# Minibinder substitutions against DREV methyltransferase

The target is a DREV methyltransferase from Rhabditida, possibly a single domain of it. The site is a largely helical surface with a hydrophobic center and polar edges, and the binder has 81 residues.

Target sequence: MGSKHPYYYVSSSTAISSQYTEHAFLRRLNAVNNGGVSGRLVWMQLYRGQRISSLILEREQSRKEFLTNDLSLWYEVKIHLLSPLLQSTFSKSSIDLETEQFLGNSFAISGSMCLQIYYAFMSTILSSFLSKTSINGLLNRGKMFLFSTSQLRSFLDIPADWTSADKQLLDLGAGDGGITTKLSPFYGTIYTTEMSQIMQWRLRQQNFQEEDVEKWSSTSRRYNLISALNLLDRHYNPRKLLSDLHDLALQSNCYVLMAVVLPVHQYVEFRPSNAESRNARLKVSGNSFEQHASSLVENEFIPAGFEVVKWTKLPYLCEGDLNKPYYLLDDALFLLRPVPTDAQRVTSQNDSAIVHNEL

Starting binder: MDFDELYDLLQEGFFDDEGDDRLAELIRELMGNEEHADKFMEMFRSFKKFMKENGDDFDAMERYLRKSRRPFDRFMEELFN

This is the structural model for those sequences.
Amino acid sequence: MGSKHPYYYVSSSTAISSQYTEHAFLRRLNAVNNGGVSGRLVWMQLYRGQRISSLILEREQSRKEFLTNDLSLWYEVKIHLLSPLLQSTFSKSSIDLETEQFLGNSFAISGSMCLQIYYAFMSTILSSFLSKTSINGLLNRGKMFLFSTSQLRSFLDIPADWTSADKQLLDLGAGDGGITTKLSPFYGTIYTTEMSQIMQWRLRQQNFQEEDVEKWSSTSRRYNLISALNLLDRHYNPRKLLSDLHDLALQSNCYVLMAVVLPVHQYVEFRPSNAESRNARLKVSGNSFEQHASSLVENEFIPAGFEVVKWTKLPYLCEGDLNKPYYLLDDALFLLRPVPTDAQRVTSQNDSAIVHNEL
Amino acid sequence: MDFDELYDLLQEGFFDDEGDDRLAELIRELMGNEEHADKFMEMFRSFKKFMKENGDDFDAMERYLRKSRRPFDRFMEELFN
């Protein structure tokens, strides 16, 4: 299940949730385990709450298993399965403290039964007034994490003398801005696009500048970086997105920071009424993450006029819920350079004589 | 009352716009305690009224949700001992 269950996350700590699951349940278990005089009474209470105790015990076992996972494997690729281009441009990332803090917070949120019931209660009421996407944005749940600021600094090779005050970022499809914020130490002005009204409200709370979702590519503004993080597989016309990104990045003389979940499972939330979704499929093939990444670059990025400068594999994390302490998808992060094409020269020459294709 | 049952019931969207009376019946059956069921429905109706009066004001909604958390936690404490 790649997509998060949108009902389930929290924005703040909860003193009550730990109290409900840990204190009462553990006391009953301790009494039974110690074999005290009241052990028979506690046993009878456990019978009456058998579903609740079973859920709690299974969740405890699942949580222990997740804590013992070797997290370094999330960043590894099988080099021999990559195309030569992706072998030479791979830059391995490592888990860091900020990533571990996200996981720890996700673990705490997912373990709070009372918080999860609160979310279900509020979601039920809100569903009479708001869409599921809006409800999640309002409750500030299902937070996503792709990279830390430290991981970004390393991946982008941000120099020690970097000044952020004059740097401008465009982040397409910024959602609630949680991932966008990781870039804010390096870019003094951040422009975002977002279709969801409640996500726009969340972005305004972070003092990001709104850019027009339909006109972002035809602006006279120039950027120092343009990002499209897990947007390509949700776009109604991915090749138009790549073309628009290429043109604006070329005009800005900047890189594109592109993230794509692999394997690709395209899902379009918004589509113009006359758009044909069948023609919008990404040409991604293979049986492994490495083959998917290689085919995506060969079939979509290079034909769109991009050169891969470097790339890495990251865990795309989603805040946990009652079912899991966290959710994870395999993500490929690319730093792309736009390359001028011969088509751009032909456009300026009009109907000039034969131009023999350099193809 | 079973957490799984309550959680699943709330998740299925069984409670549409015409569902207040039906929800009240289900909550009374599931909780087995009329006082707790009455408190649940009081909180439900109070929030629904707030949403009717403030439905387009995200700042007001966030403030209400933030303030409603402690009363809800106290109710849950009473419900599950």

All structures and binding effects here come from computation and would take experiments to confirm. Each candidate is made from the baseline, the best design so far, and compared with it.

## 1. Y7N

Y7N, in the binder's first helix, is predicted to weaken binding. Tyrosine lies against target Q116, I117, A120 and L322, while the asparagine candidate has no reliable pose. A small polar amide probably cannot cover that mostly nonpolar patch. The starting design remains the baseline.

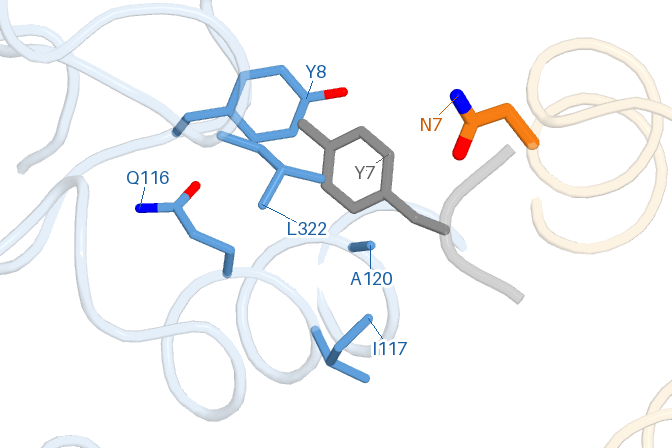
Y7N overlaid on the earlier pose near target Q116, I117, A120 and L322, with the old side chain gray, the new one orange and target residues blue. The close-ups each come from a single predicted structure, whose polar contacts are dashed; only those that persist from model to model count as bonds in the text.

## 2. E12W

Computed binding goes up with E12W, also in helix 1. Glutamate has no consistent target contact, whereas tryptophan reaches target F25, L29 and Y47 in a shifted pose. The large indole plausibly helps by burying additional hydrophobic surface. Binder E5 also meets target R48, although binder R22 comes near the like-charged target R40. E12W is carried forward.

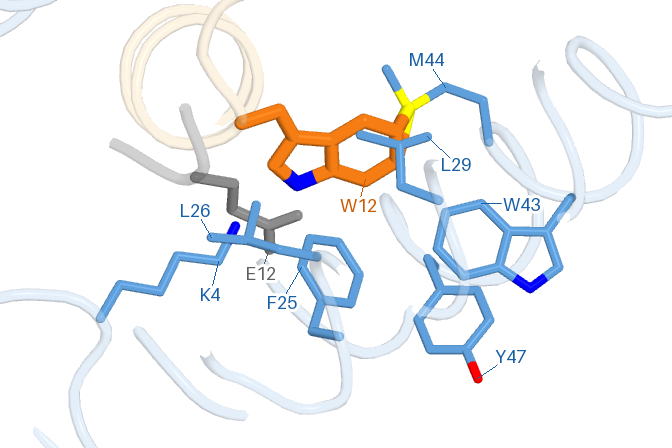
E12W in the new pose, with the old binder overlaid, near target F25, L29, M44 and Y47.

## 3. R69M

R69M, in helix 4, scores far below the baseline. Arginine rests against target L115 and Y118, and with methionine no dependable pose emerges. Methionine offers a flexible nonpolar chain, so the loss suggests that arginine's reach or charged tip matters. R69 stays.

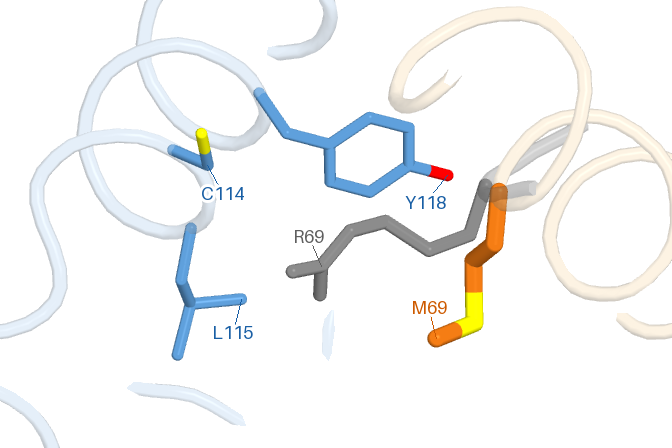
R69M overlaid on the earlier pose beside target C114, L115 and Y118.

## 4. L10H

The helix 1 substitution L10H is computed to be unfavorable. Leucine contacts target A120 and F121, and its backbone hydrogen-bonds to target T124. Histidine holds no steady contact, and the binder adopts a different pose. A polar ring likely suits this hydrophobic spot poorly, and leucine is retained.

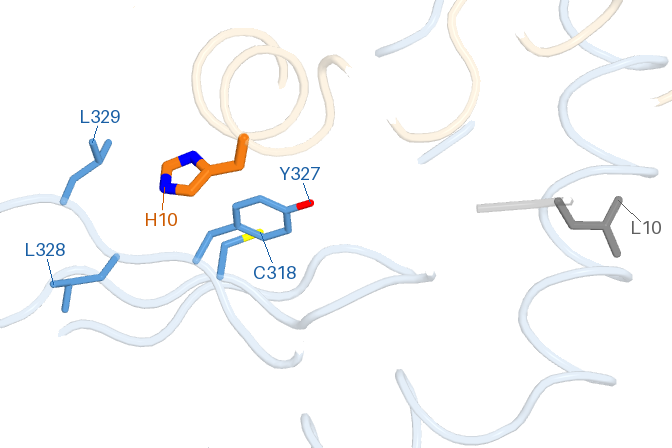
L10H in the new pose, with the old binder overlaid, near target C318, Y327, L328 and L329.

## 5. F15N

F15N, in the loop after helix 1, is inferior by the score. Phenylalanine has no stable target contact in this baseline, and asparagine only grazes target S128. As the pose shifts, binder Y7 and L10 gain side contacts with target T124, and binder F14 with target I125. However, binder F3 leaves target M113 and C114, and binder E5 leaves target R48. The cost may therefore be indirect. F15 stays.

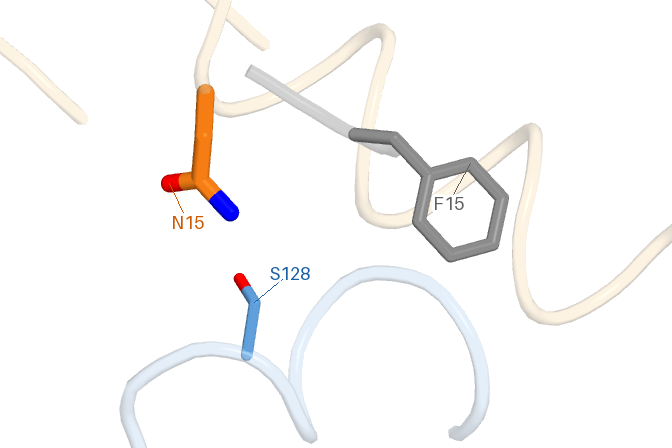
F15N in the new pose, with the old binder overlaid, beside target S128.

## 6. Y7F

Computed binding goes down with Y7F, which removes only a hydroxyl. In a shifted pose, the ring trades target Q116, I117, A120 and L322 for T124. Binder F14 and F15 pick up target F129 and S128, but binder F3, E5 and L6 each lose a contact. Together with Y7N, this suggests that the position needs both ring and hydroxyl, though no tyrosine hydrogen bond is evident. The baseline holds.

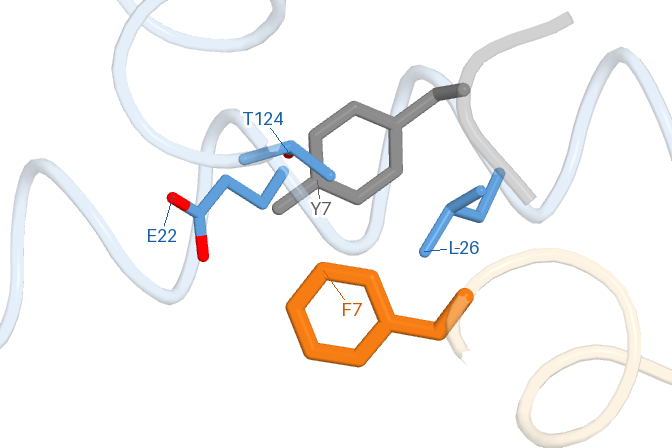
Y7F in the new pose, with the old binder overlaid, near target E22, L26 and T124.

## 7. F15M

F15M scores below the baseline. Like asparagine, methionine merely brushes target S128, and the pose moves, taking binder F3 off target M113, C114 and I117. Since polar and nonpolar replacements both disturb F3, the aromatic ring may help position helix 1. Phenylalanine is kept.

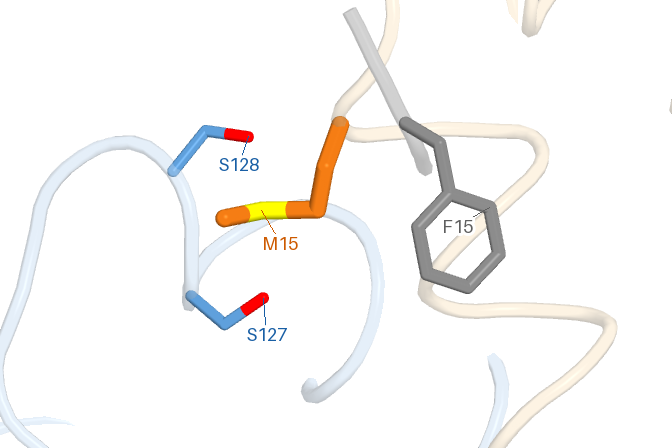
F15M in the new pose, with the old binder overlaid, beside target S127 and S128.

## 8. L9P

L9P is predicted to weaken binding. Leucine makes only marginal contact with target M44, and proline makes equally marginal contact with target S123 in a different pose. Leucine may mainly support helix 1, which proline, lacking a backbone NH, would tend to distort. The substitution is dropped.

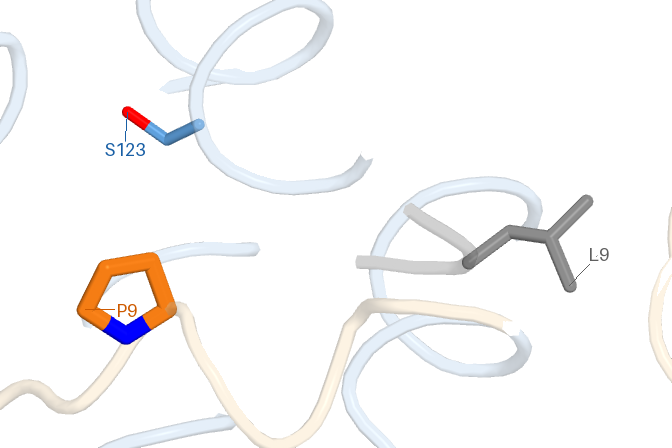
L9P in the new pose, with the old binder overlaid, beside target S123.

## 9. M31L

M31L, in helix 2, is superior by the score. Neither side chain consistently touches the target, but binder D8 gains contacts with target I52 and L55. Leucine may adjust the binder's internal packing, although the contacts do not establish a cause. The baseline becomes E12W/M31L.

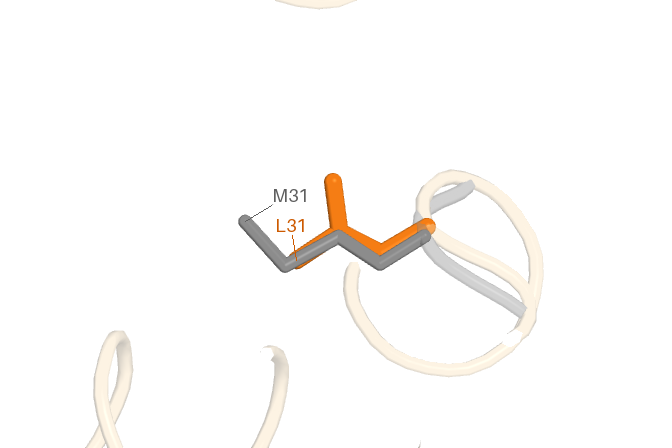
M31L, with no target residue close enough to be drawn.

## 10. E25K

The helix 2 charge reversal E25K is computed to be strongly unfavorable. Glutamate lightly touches target V37 and L41, while lysine makes no lasting contact. The pose shifts, and binder F15 gains target S128, but binder D4 loses its salt bridge to target R59, and binder F3 and E5 lose target I117 and I52. Repulsion from this arginine-rich part of the target is a plausible cause. E25 stays.

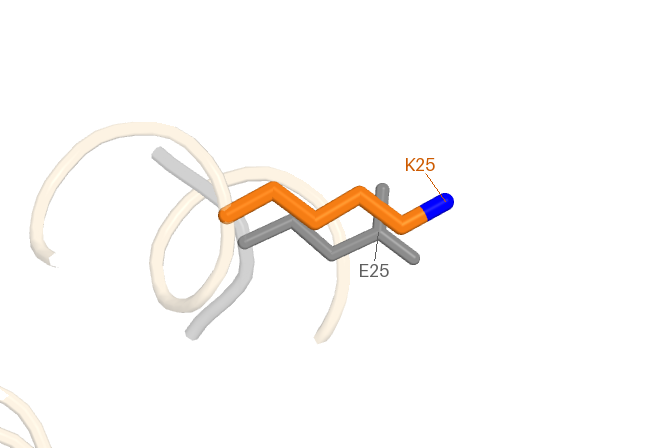
E25K in the new pose, with the old binder overlaid and no target residue close enough to be drawn.

## 11. L9H

Computed binding falls sharply with L9H. Leucine's faint contact with target M44 disappears and the pose shifts, separating binder Y7 from target I117, and binder D8 from target I52 and L55. As with proline, the effect exceeds what so small a contact would suggest, consistent with leucine supporting the shape or placement of helix 1. The baseline is unchanged.

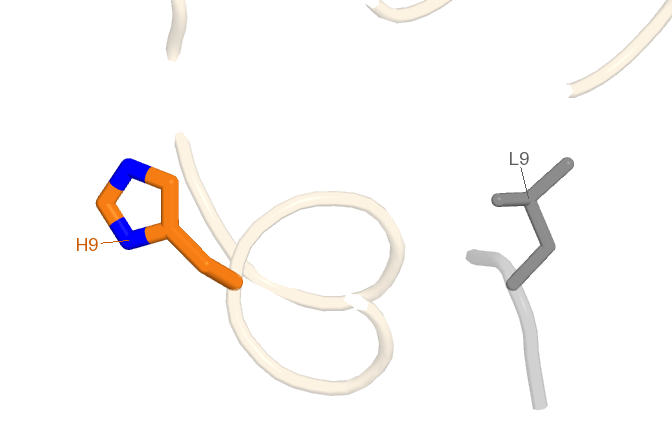
L9H in the new pose, with the old binder overlaid and no target residue close enough to be drawn.

## 12. L65F

L65F, in helix 4, is predicted to weaken binding greatly. Leucine nestles against target M122, L138 and L139, with a backbone hydrogen bond to target Y118. The phenylalanine candidate cannot be placed with confidence. Both residues are hydrophobic, so the larger, rigid ring probably fits the space poorly. L65 is retained.

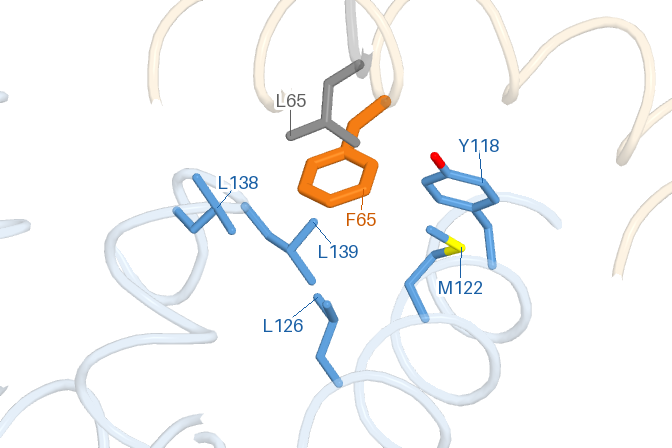
L65F among target Y118, M122, L126, L138 and L139.

## 13. F14M

The loop substitution F14M scores above the baseline. Phenylalanine only skims target T124, and methionine has no steady partner. Binder Y7 gains target L55, and binder F47 exchanges target L126 for F121, while binder D8 loses target L55 and binder M76 loses target I117. These mixed changes do not clearly explain the gain. The baseline becomes E12W/F14M/M31L.

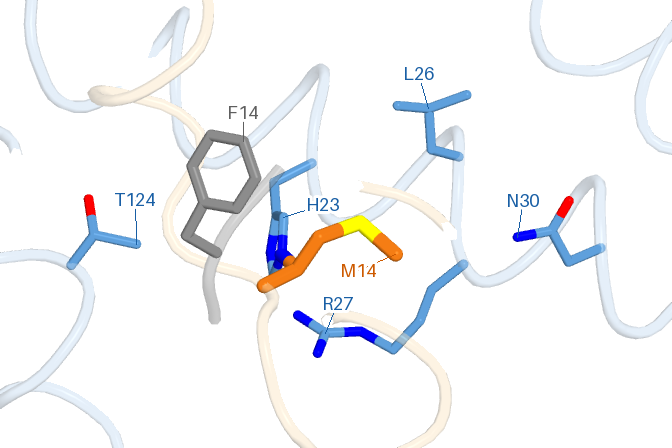
F14M near target H23, L26, R27, N30 and T124.

## 14. R69Q

R69Q is far inferior by the score. Glutamine keeps arginine's contact with target Y118 but not with L115, and binder Y7 loses target L55. Glutamine and methionine are both shorter and uncharged, which again points to length or positive charge without distinguishing them. Arginine stays.

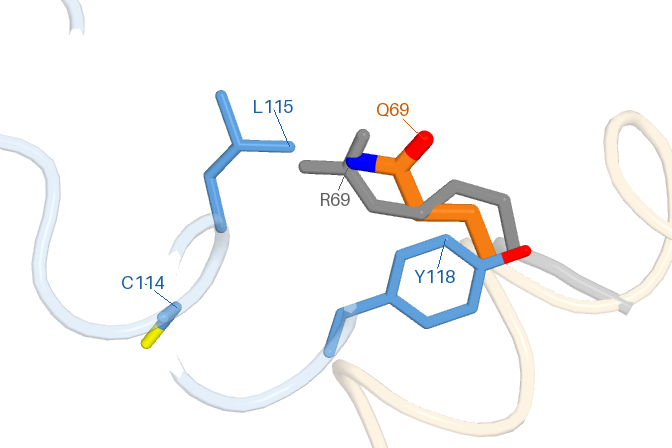
R69Q beside target C114, L115 and Y118.

## 15. L26F

Computed binding drops steeply with L26F in helix 2. Binder L26 sits against target L41 and M44, whereas phenylalanine finds no steady contact in a different pose. As at binder position 65, an aromatic ring seems too bulky for a space that suits leucine. The candidate is set aside.

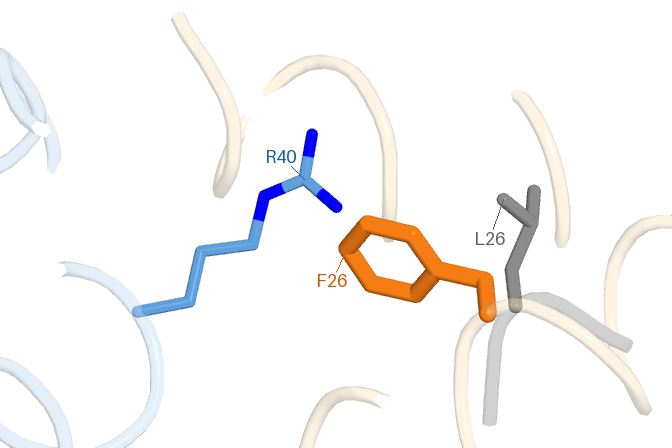
L26F in the new pose, with the old binder overlaid, near target R40.

## 16. D59M

D59M, in helix 4, is computed to be unfavorable. Aspartate hydrogen-bonds to target W201, which methionine only brushes. Binder M14 gains target M44, but binder M51 loses target F129. Methionine's sulfur is probably a poor replacement for a carboxylate as a hydrogen-bond acceptor. D59 is kept.

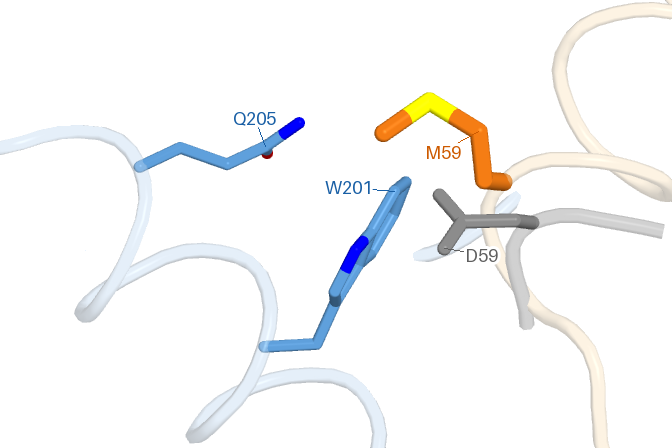
D59M beside target W201 and Q205.

## The resulting design

The best design is E12W/F14M/M31L, which scores far above the start and has a confidently predicted interface.

Final binder: MDFDELYDLLQWGMFDDEGDDRLAELIRELLGNEEHADKFMEMFRSFKKFMKENGDDFDAMERYLRKSRRPFDRFMEELFN

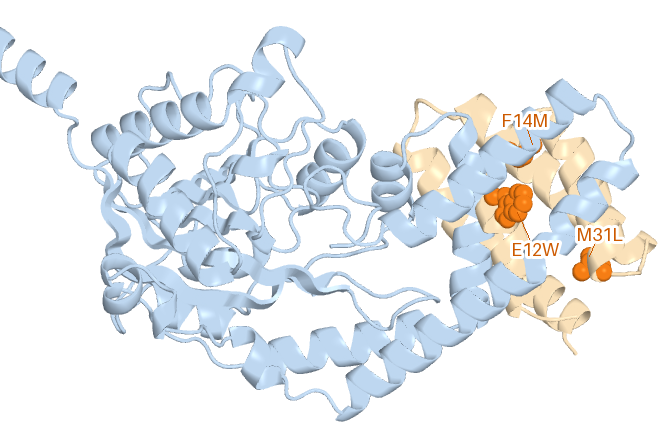
The whole final complex, with the target pale blue, the binder pale orange and side chains that differ from the start as orange spheres.

## What this target wants

The predictions favor broad hydrophobic coverage of the target surface from I117 to F129. Binder F3, L6, Y7 and L10 supply it from helix 1, along with F40, F44, F47, M51 and F72 from helices 3 and 4. Among the residues tested, tyrosine is preferred at binder position 7, leucine at 10, 26 and 65, and arginine at 69. Tryptophan at 12 extends the interface, and in the final model it lies against target E22, L26, M44 and R51.

At the edges, the models pair acidic binder residues with target arginines: D4 with R59, D8 with R51, E25 with R40 and E62 with R202. Binder D59 adds a hydrogen bond to target W201. Positions with little direct contact also count, with L9, M14, F15 and L31 favored in the binder.

The predictions argue against enlarging binder leucines 26 and 65 to phenylalanine, placing histidine at 9 or 10 or proline at 9, reversing the charge at 25, and replacing R69 or D59 with the uncharged side chains tried here.